A four-helix minibinder on the sulfurtransferase subunit TusC

The target was TusC, a subunit of a sulfurtransferase complex, from Spartinivicinus; the chain used may be one domain of it. The binder was a minibinder of 90 residues. Structures and outcomes alike were computed by a structure prediction model, and no assay measured any binding.

Target sequence: MKSLCIVSQQSPYASPRAKEALDAALVAATFDIPTTLVLLGDGVFQAIKTQAGEKIQQKNLGKQLAVLPMYDIEVLYVSEQDLSCRGLKPEQLMDNVQVLPGEQISELIRQQDMVISL
Starting design: SNNPVTEEDYALVRKMVRSLKDKEKFEKDISELFSKADEDPSDEELQKVMDELLKIVRKYVDNEEFFKAFERIAQSLSRIVHKILKFLFT

In silico complex, binder last:
């Protein structure tokens, strides 16, 4: 079975590409493609728990990320280095997130048949 | 601005894909289309591919709600749909 990795690297606050990466994962999931979603760089901000008072667009992205397990995308992978460099702690992240060291992220990506970077 | 594609659209398309009769022939038609398509098409070529994709899907999907959900996804996310379907079926 062909597998897909989507690498999402943009802040939800600065670029529509965060939503585009999520849409790509959902399109792939509608065709039952094994799909892995990895958040790197400023993309780690997508995984922060949604709080009251957040803008509607940011709240919608967080809700969609939280439903990915229903599409068999059970875990969002986040770079440990990118998190710490931005002063973020794992406790701030959504429940369906796994934090990995960069070497493990790189190996995860290498194992996929196709990579789409956004 | 409003995103025309909703969570309901993804759920409908997933149901559509899982309910296809004659799935093997559907996949063969999709494979033939995307085997001829460029990997990185121009905007004009992309729209032609999406139009042909919708013609194929129409042959296999009678449910109007399923078809309209797929149409919204294909037209709103054309480059993503193109890349994924070419990957999957070629």
């Amino acid at each position: 079975m062909k597998s897909l990795c989507i690498v999402s690297q943009q802040s939800p606050y600065a670029s529509p590409r965060a939503k585009e990466a999520l849409d790509a994962a959902l399109v792939a999931a509608t065709f039952d493609i094994p799909t892995t979603l990895v958040l790197l760089g400023d993309g780690v901000f997508q995984a922060i728990k949604t709080q009251a008072g957040e803008k509607i667009q940011q709240k919608n992205l967080g809700k969609q990320l939280a439903v990915l397990p229903m599409y068999d995308i059970e875990v969002l992978y986040v770079s440990e280095q990118d998190l710490s460099c931005r002063g973020l702690k794992p406790e701030q992240l959504m429940d369906n997130v796994q934090v990995l060291p960069g070497e493990q992220i790189s190996e995860l990506i290498r194992q996929q048949d196709m990579v789409i970077s956004l | 601005s409003n995103n025309p594609v909703t969570e309901e659209d993804y759920a409908l398309v997933r149901k559509m894909v899982r309910s296809l009769k004659d799935k093997e022939k559907f996949e063969k038609d999709i494979s033939e289309l995307f085997s001829k398509a460029d990997e990185d098409p121009s905007d004009e070529e992309l729209q032609k591919v999406m139009d042909e994709l919708l013609k194929i899907v129409r042959k296999y999907v009678d449910n109007e709600e399923f078809f309209k959900a797929f149409e919204r996804i294909a037209q709103s996310l054309s480059r993503i749909v193109h890349k994924i379907l070419k990957f999957l079926f070629t």

In the starting model, the binder's helices 1 and 4 lay against the target and made the contacts. The middle of the site was greasy: binder residues I80 and I84 packed on target A24 and V27, while V17, L85 and L88 packed on target F31. Charge framed it. Binder R14 and R18 formed salt bridges with target D32, R14 also reached target D72, and binder Y10 hydrogen-bonded to target D23. Near the end of helix 4, binder F87 covered target K2, S3, D113 and M114, and K83 lay along target M114 and I116. Each variant below was compared with the running best, which at first was this design.

The first variant was L88H, near the end of helix 4. As for L88H, the binder was predicted to end up binding better. Leucine 88 had packed on target F31 and I33; histidine kept I33 and touched target M1 instead of F31, which binder F89 now covered. Histidine is smaller in its greasy surface and more polar, which probably suits a rim position better than a buried one. H88 was carried forward in the new running best.

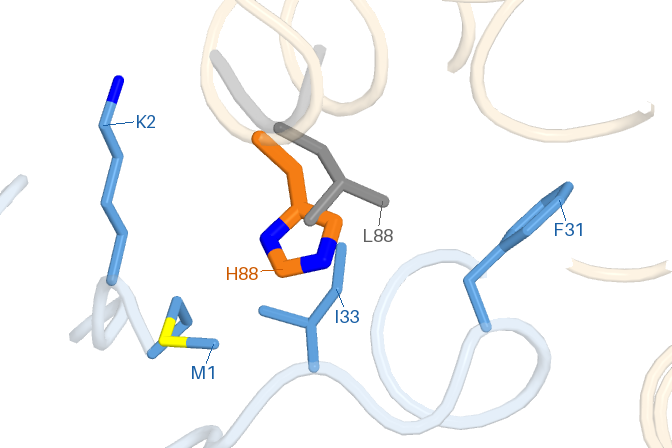
Close-up of L88H, with the old side chain gray, the new one orange and target residues M1, K2, F31 and I33 blue. These views use one predicted model apiece and draw its polar contacts as dashes; the text counts only contacts that most of the models share.

Next came E7L/K15E/K25Q/K83R. For binding to the target, this set was predicted to be neutral. Glutamate 7, on helix 1, had only grazed target Q64, V67 and Y71, whereas leucine packed on Q64 and V67 and its backbone hydrogen-bonded to Y71. Positions 15 and 25 had no steady target contact before or after. Arginine 83 kept target I116 but lost M114, and binder I80 let go of V27. The gain at 7 may have been offset by these small losses, though the set can't show that. The running best stayed as it was.

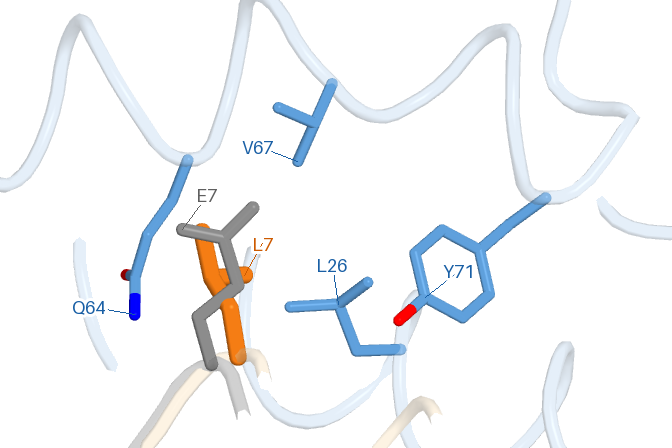
Close-up of E7L, with target residues L26, Q64, V67 and Y71.

L77M was a single edit on helix 4. Carrying L77M, the complex with the target was predicted to be as stable as the running best. Leucine 77 had packed on target D23; methionine did the same and added V27. Meanwhile binder I80 and V81 both lost their contact with V27, so the greasy contact seems to have been shared out differently rather than increased. The edit was not kept.

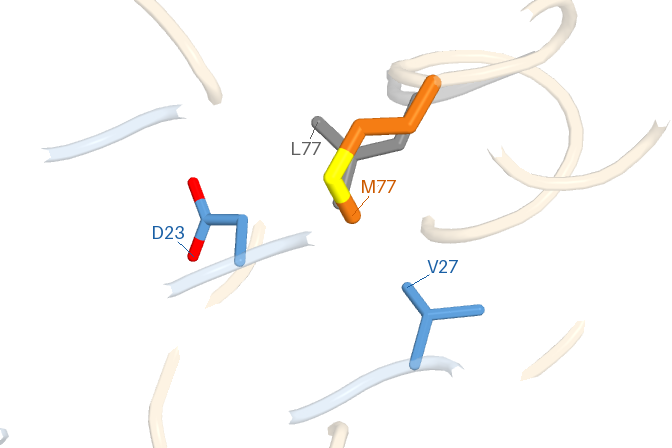
Close-up of L77M, with target residues D23 and V27.

Y10N/I80T/F87V/F89A trimmed four side chains at once. As for this set, the binder was expected to end up binding about as well as before. Tyrosine 10 had hydrogen-bonded to target D23 and packed on L26, V27, T30 and Y71; asparagine kept only Y71 and a hydrogen bond to T30. Threonine 80 still packed on A24 and V27, valine 87 held M114 and I116 but gave up K2, S3 and D113, and alanine 89 lost F31. With this much contact gone, a worse result would have been no surprise, and the contacts do not explain the tie. The running best was unchanged.

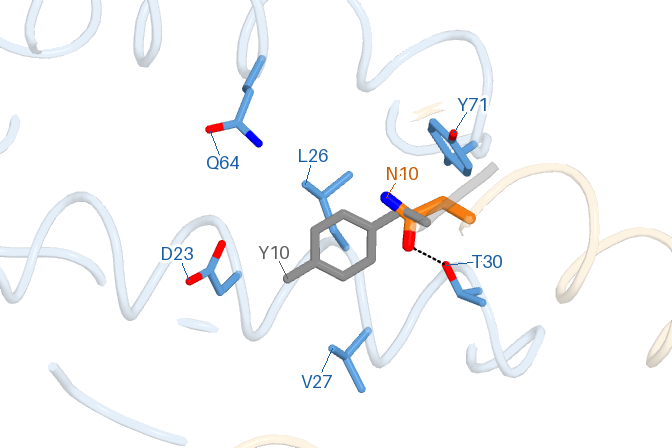
Close-up of Y10N, with target residues D23, L26, V27, T30, Q64 and Y71.

F26V/K83F/L85M/F89R followed. For binding to the target, this set was predicted to be detrimental. Phenylalanine 83 packed on target M114 and I116 just as lysine had, and methionine 85 stayed on F31. Valine 26 lost a faint touch on F31, and arginine 89 lost its packing there altogether. Binder F87 also dropped its backbone hydrogen bond to target K2. Less aromatic cover over F31 is a likely contributor, but four edits moved together and none can be singled out. The set was dropped.

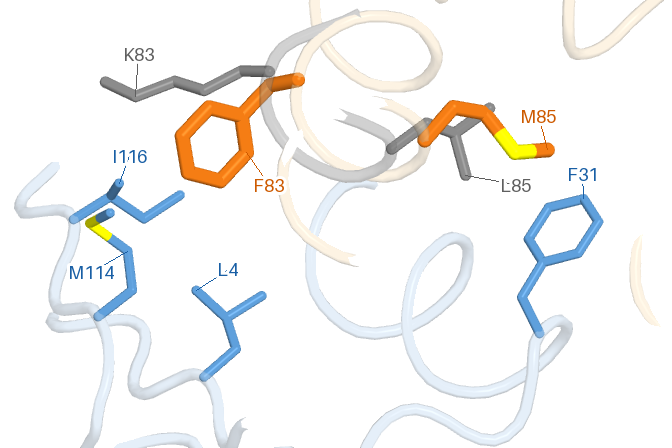
Close-up of K83F and L85M, with target residues L4, F31, M114 and I116.

R18Q/L77V/I80T/L85Y changed one charged and three greasy positions. Carrying these edits, the complex with the target was modelled as being as stable as the running best. Arginine 18 had made salt bridges with target D32 and D72, and the neutral glutamine made no steady contact. Valine 77 still packed on D23, threonine 80 kept A24 but not V27, and tyrosine 85 still lay on F31, although binder F70 no longer did. R14 remained as a positive charge near the same two aspartates, which may be why losing R18 cost so little. The running best stood.

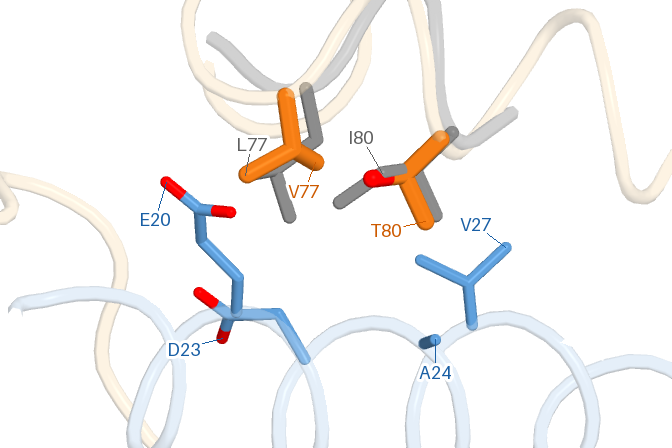
Close-up of I80T and L77V, with target residues E20, D23, A24 and V27.

E64K/E65K/R79Y/H82F all sat on helix 4 but away from the target. As for this set, the binder was predicted to end up binding about as well as before. None of the four positions had a steady target contact in either model, and the only change at the interface was that binder K83 lost I116. Edits outside the contact surface can be expected to matter little, and even swapping two negative charges for positive ones did not register. None was carried forward.

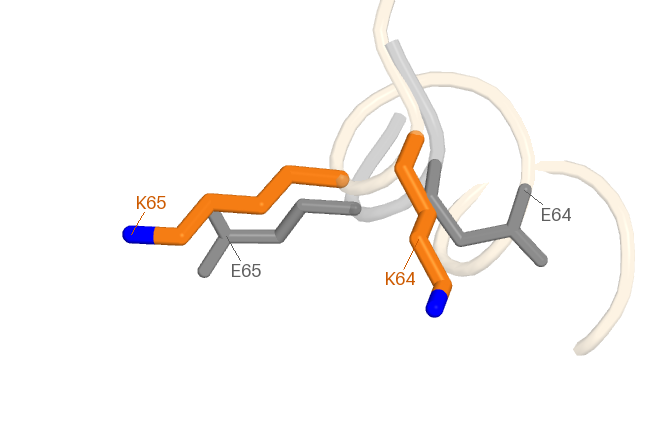
Close-up of E64K and E65K, where no target residue is close enough to be drawn.

R14Q tested the arginine at the centre of helix 1's contact. For binding to the target, R14Q was predicted to be neutral. Arginine 14 had packed on target T30 and Y71, made salt bridges with D32 and D72, and used its side chain to hydrogen-bond to the backbone of M70. Glutamine kept only the packing. Charged groups lose water when they pair, so the salt bridges may have been worth less than they looked. R14 stayed in the running best.

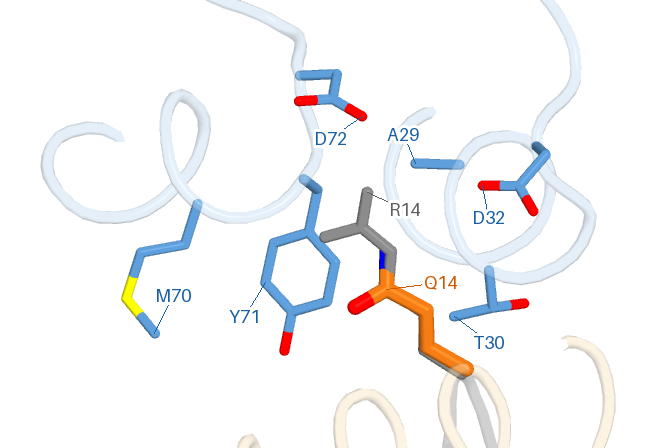
Close-up of R14Q, with target residues A29, T30, D32, M70, Y71 and D72.

R14M/L77N/V81A/I84A came next. Carrying these edits, the complex with the target was predicted to be far less stable than the running best. Methionine 14 packed on target A29, T30 and Y71 without any charge pairing. Asparagine 77 still touched D23 and V27. Alanine 81 was left just grazing V27, and alanine 84 lost its packing on A24, V27 and A28. The probable reason is the greasy surface lost when two side chains in the middle of helix 4 were cut to alanine, though the set does not prove it. It was rejected.

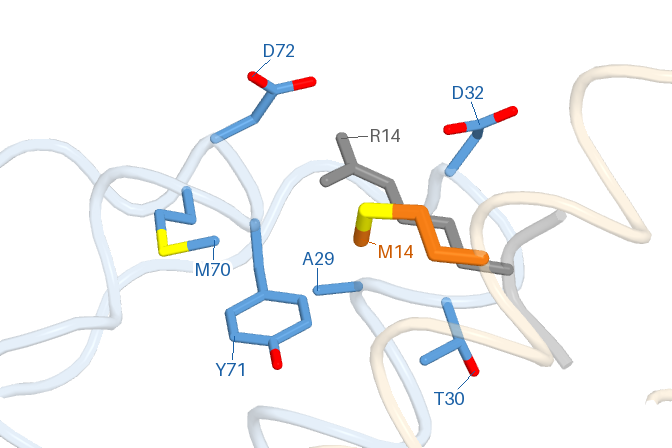
Close-up of R14M, with target residues A29, T30, D32, M70, Y71 and D72.

K83R took one edit from an earlier set and tried it alone. As for K83R, the binder was predicted to end up binding about as well as before. Arginine packed on target M114 and I116 as lysine had, and the only loss was binder I80's contact with V27. Both side chains are long and positively charged, so a near tie is reasonable. Lysine stayed.

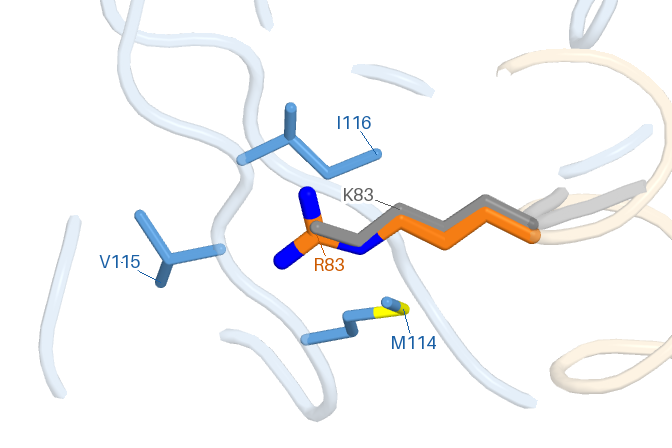
Close-up of K83R, with target residues M114, V115 and I116.

N3S/F70W/I84L/F89S mixed polar and greasy edits. For binding to the target, this set was predicted to be detrimental. Serine 3 lost asparagine's hydrogen bond to target D23, and serine 89 lost the packing on F31. Tryptophan 70 stayed on F31, but binder V17 no longer reached it. Leucine 84 swapped A24 for L4 while keeping V27 and A28. Small polar serines cannot replace the contacts lost at 3 and 89, which may account for part of the drop; the share of each edit is unknown. The running best was kept.

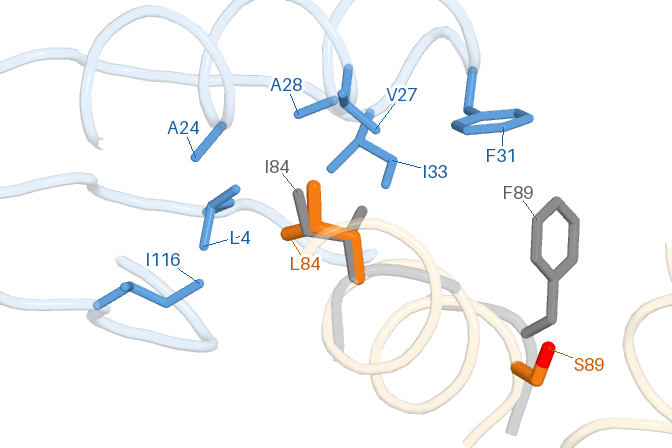
Close-up of I84L and F89S, with target residues L4, A24, V27, A28, F31, I33 and I116.

A11M put a larger side chain on helix 1. Carrying A11M, the complex with the target was predicted to be as stable as the running best. Alanine 11 had grazed target Y71, and methionine did no more than that. Added bulk seems to help only if it finds a surface to cover. The edit was not kept.

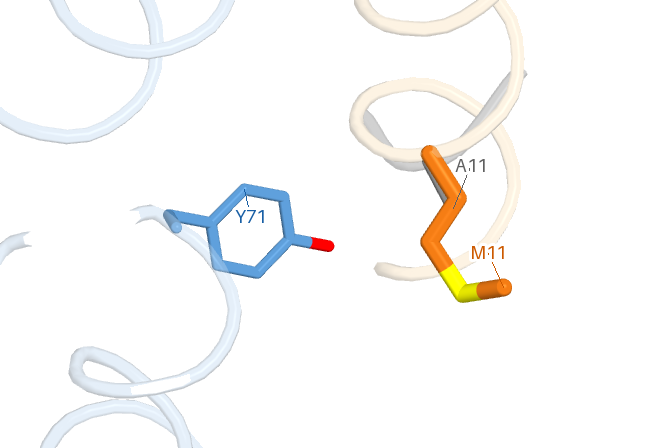
Close-up of A11M, with target residue Y71.

N3Q/Y10H/V17R/I73L was a heavier change. As for this set, the binder was predicted to end up binding far worse. The whole binder shifted on the target. Glutamine 3 lost the hydrogen bond to D23. Histidine 10 hydrogen-bonded to K19 and D23 but gave up V27 and T30. Arginine 17 left F31 and paired with D32 and D72, while binder R14 lost its bridge to D72 and R18 its bridge to D32. Leucine 73 gained packing on D23, L26 and V27. A third arginine probably competed for the same two aspartates, so new contacts replaced old ones instead of adding to them. The running best did not change.

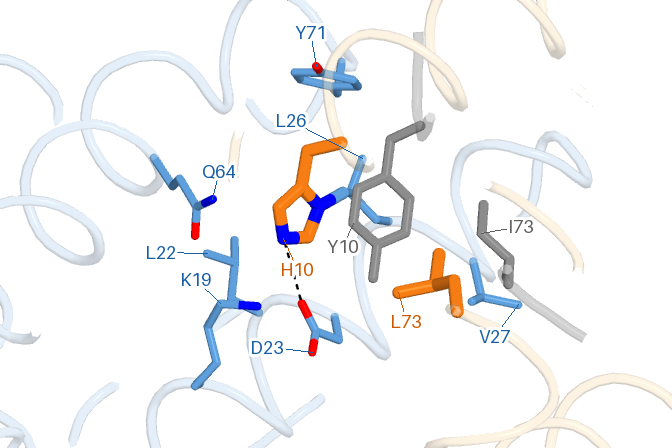
Close-up of Y10H and I73L, with target residues K19, L22, D23, L26, V27, Q64 and Y71.

R14L returned to position 14 alone. For binding to the target, R14L was predicted to be neutral. Leucine packed on target T30 and Y71 but made no salt bridge and no hydrogen bond to M70, much like glutamine there. Binder K23 now paired with D32, which may have made up some of the lost charge, while F89 slipped off F31. Arginine was retained.

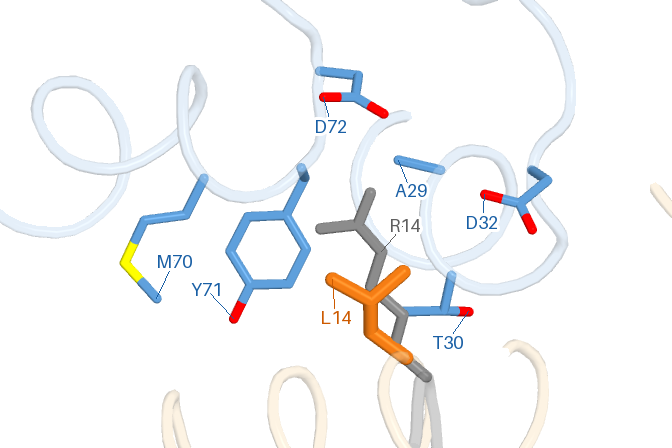
Close-up of R14L, with target residues A29, T30, D32, M70, Y71 and D72.

R18Y/F70Y/L77P/F87A followed. Carrying these edits, the complex with the target was expected to be far less stable than the running best. Tyrosine 18 packed on D32 but lost both salt bridges, and tyrosine 70 stayed on F31. Proline 77 lost D23, and alanine 87 kept only M114 of its patch. Proline fits poorly within a helix, so disturbance of helix 4 is a plausible cause, alongside the lost aromatic ring at 87. The set was discarded.

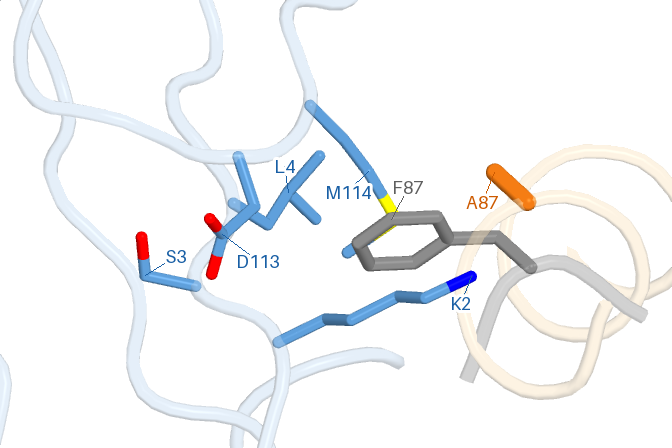
Close-up of F87A, with target residues K2, S3, L4, D113 and M114.

E7L/E27A/V57T/L77R brought leucine 7 back in new company. As for this set, the binder was predicted to end up binding better. Leucine 7 packed on target L26, Q64 and V67, with its backbone hydrogen-bonded to Y71, where glutamate had only grazed the surface. Arginine 77 still packed on D23 and now made a salt bridge with it, despite sitting close to the like charge of K19. Positions 27 and 57 had no steady contact before or after. The new charge pair at 77 may be what tipped the balance, since leucine 7 had tied in its earlier set, but arginine 77 was never tried alone. All four edits were carried forward.

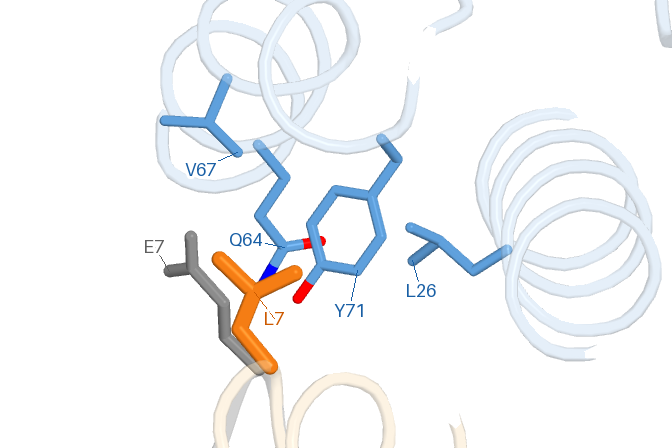
Close-up of E7L, with target residues L26, Q64, V67 and Y71.

That variant was the overall best. It differs from the starting design by L88H and E7L/E27A/V57T/L77R, and it was predicted to bind better than the start, through an interface modelled with confidence.

Final design: SNNPVTLEDYALVRKMVRSLKDKEKFAKDISELFSKADEDPSDEELQKVMDELLKITRKYVDNEEFFKAFERIAQSRSRIVHKILKFHFT

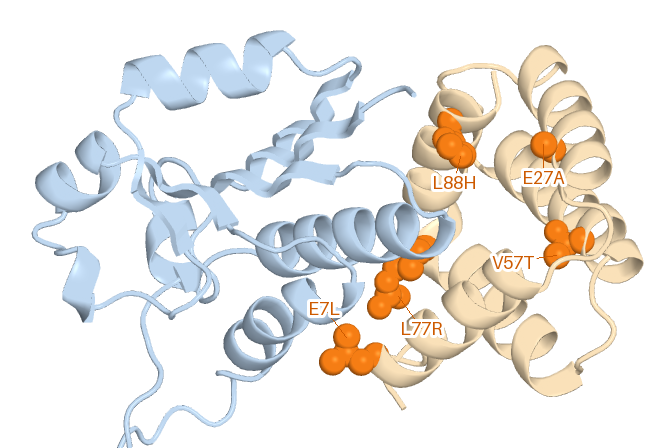
The whole final complex, with the target pale blue, the binder pale orange, and the side chains that differ from the start shown as orange spheres.

What does this target want from a binder? The predictions favor a greasy strip on helix 4, set against target A24, V27, A28 and F31. Position 84 should probably stay a full-sized greasy residue such as isoleucine, since alanine and leucine there both appeared only in sets that did worse. Position 80 was more forgiving, with threonine in two sets that tied. Position 85 took tyrosine in a set that tied. An aromatic at 87 covers target K2, S3, D113 and M114; valine was tolerated in one set, while alanine came with a large loss.

Around the strip, chemistry at the edges matters. Histidine at 88 is the clearest lesson, because it was predicted to help on its own. Leucine at 7 and arginine at 77, facing target D23, came with the other gain, but only together. Positive charge near target D32 and D72 fits the site, yet no single arginine looked essential: glutamine or leucine at 14 tied alone, and glutamine at 18 tied within a set. Lysine or arginine serves equally at 83.

The predictions advise against proline at 77, a third arginine at 17, and cutting 81 and 84 down together, though each of these was seen only in company. They also suggest spending little effort on positions that never reach the target.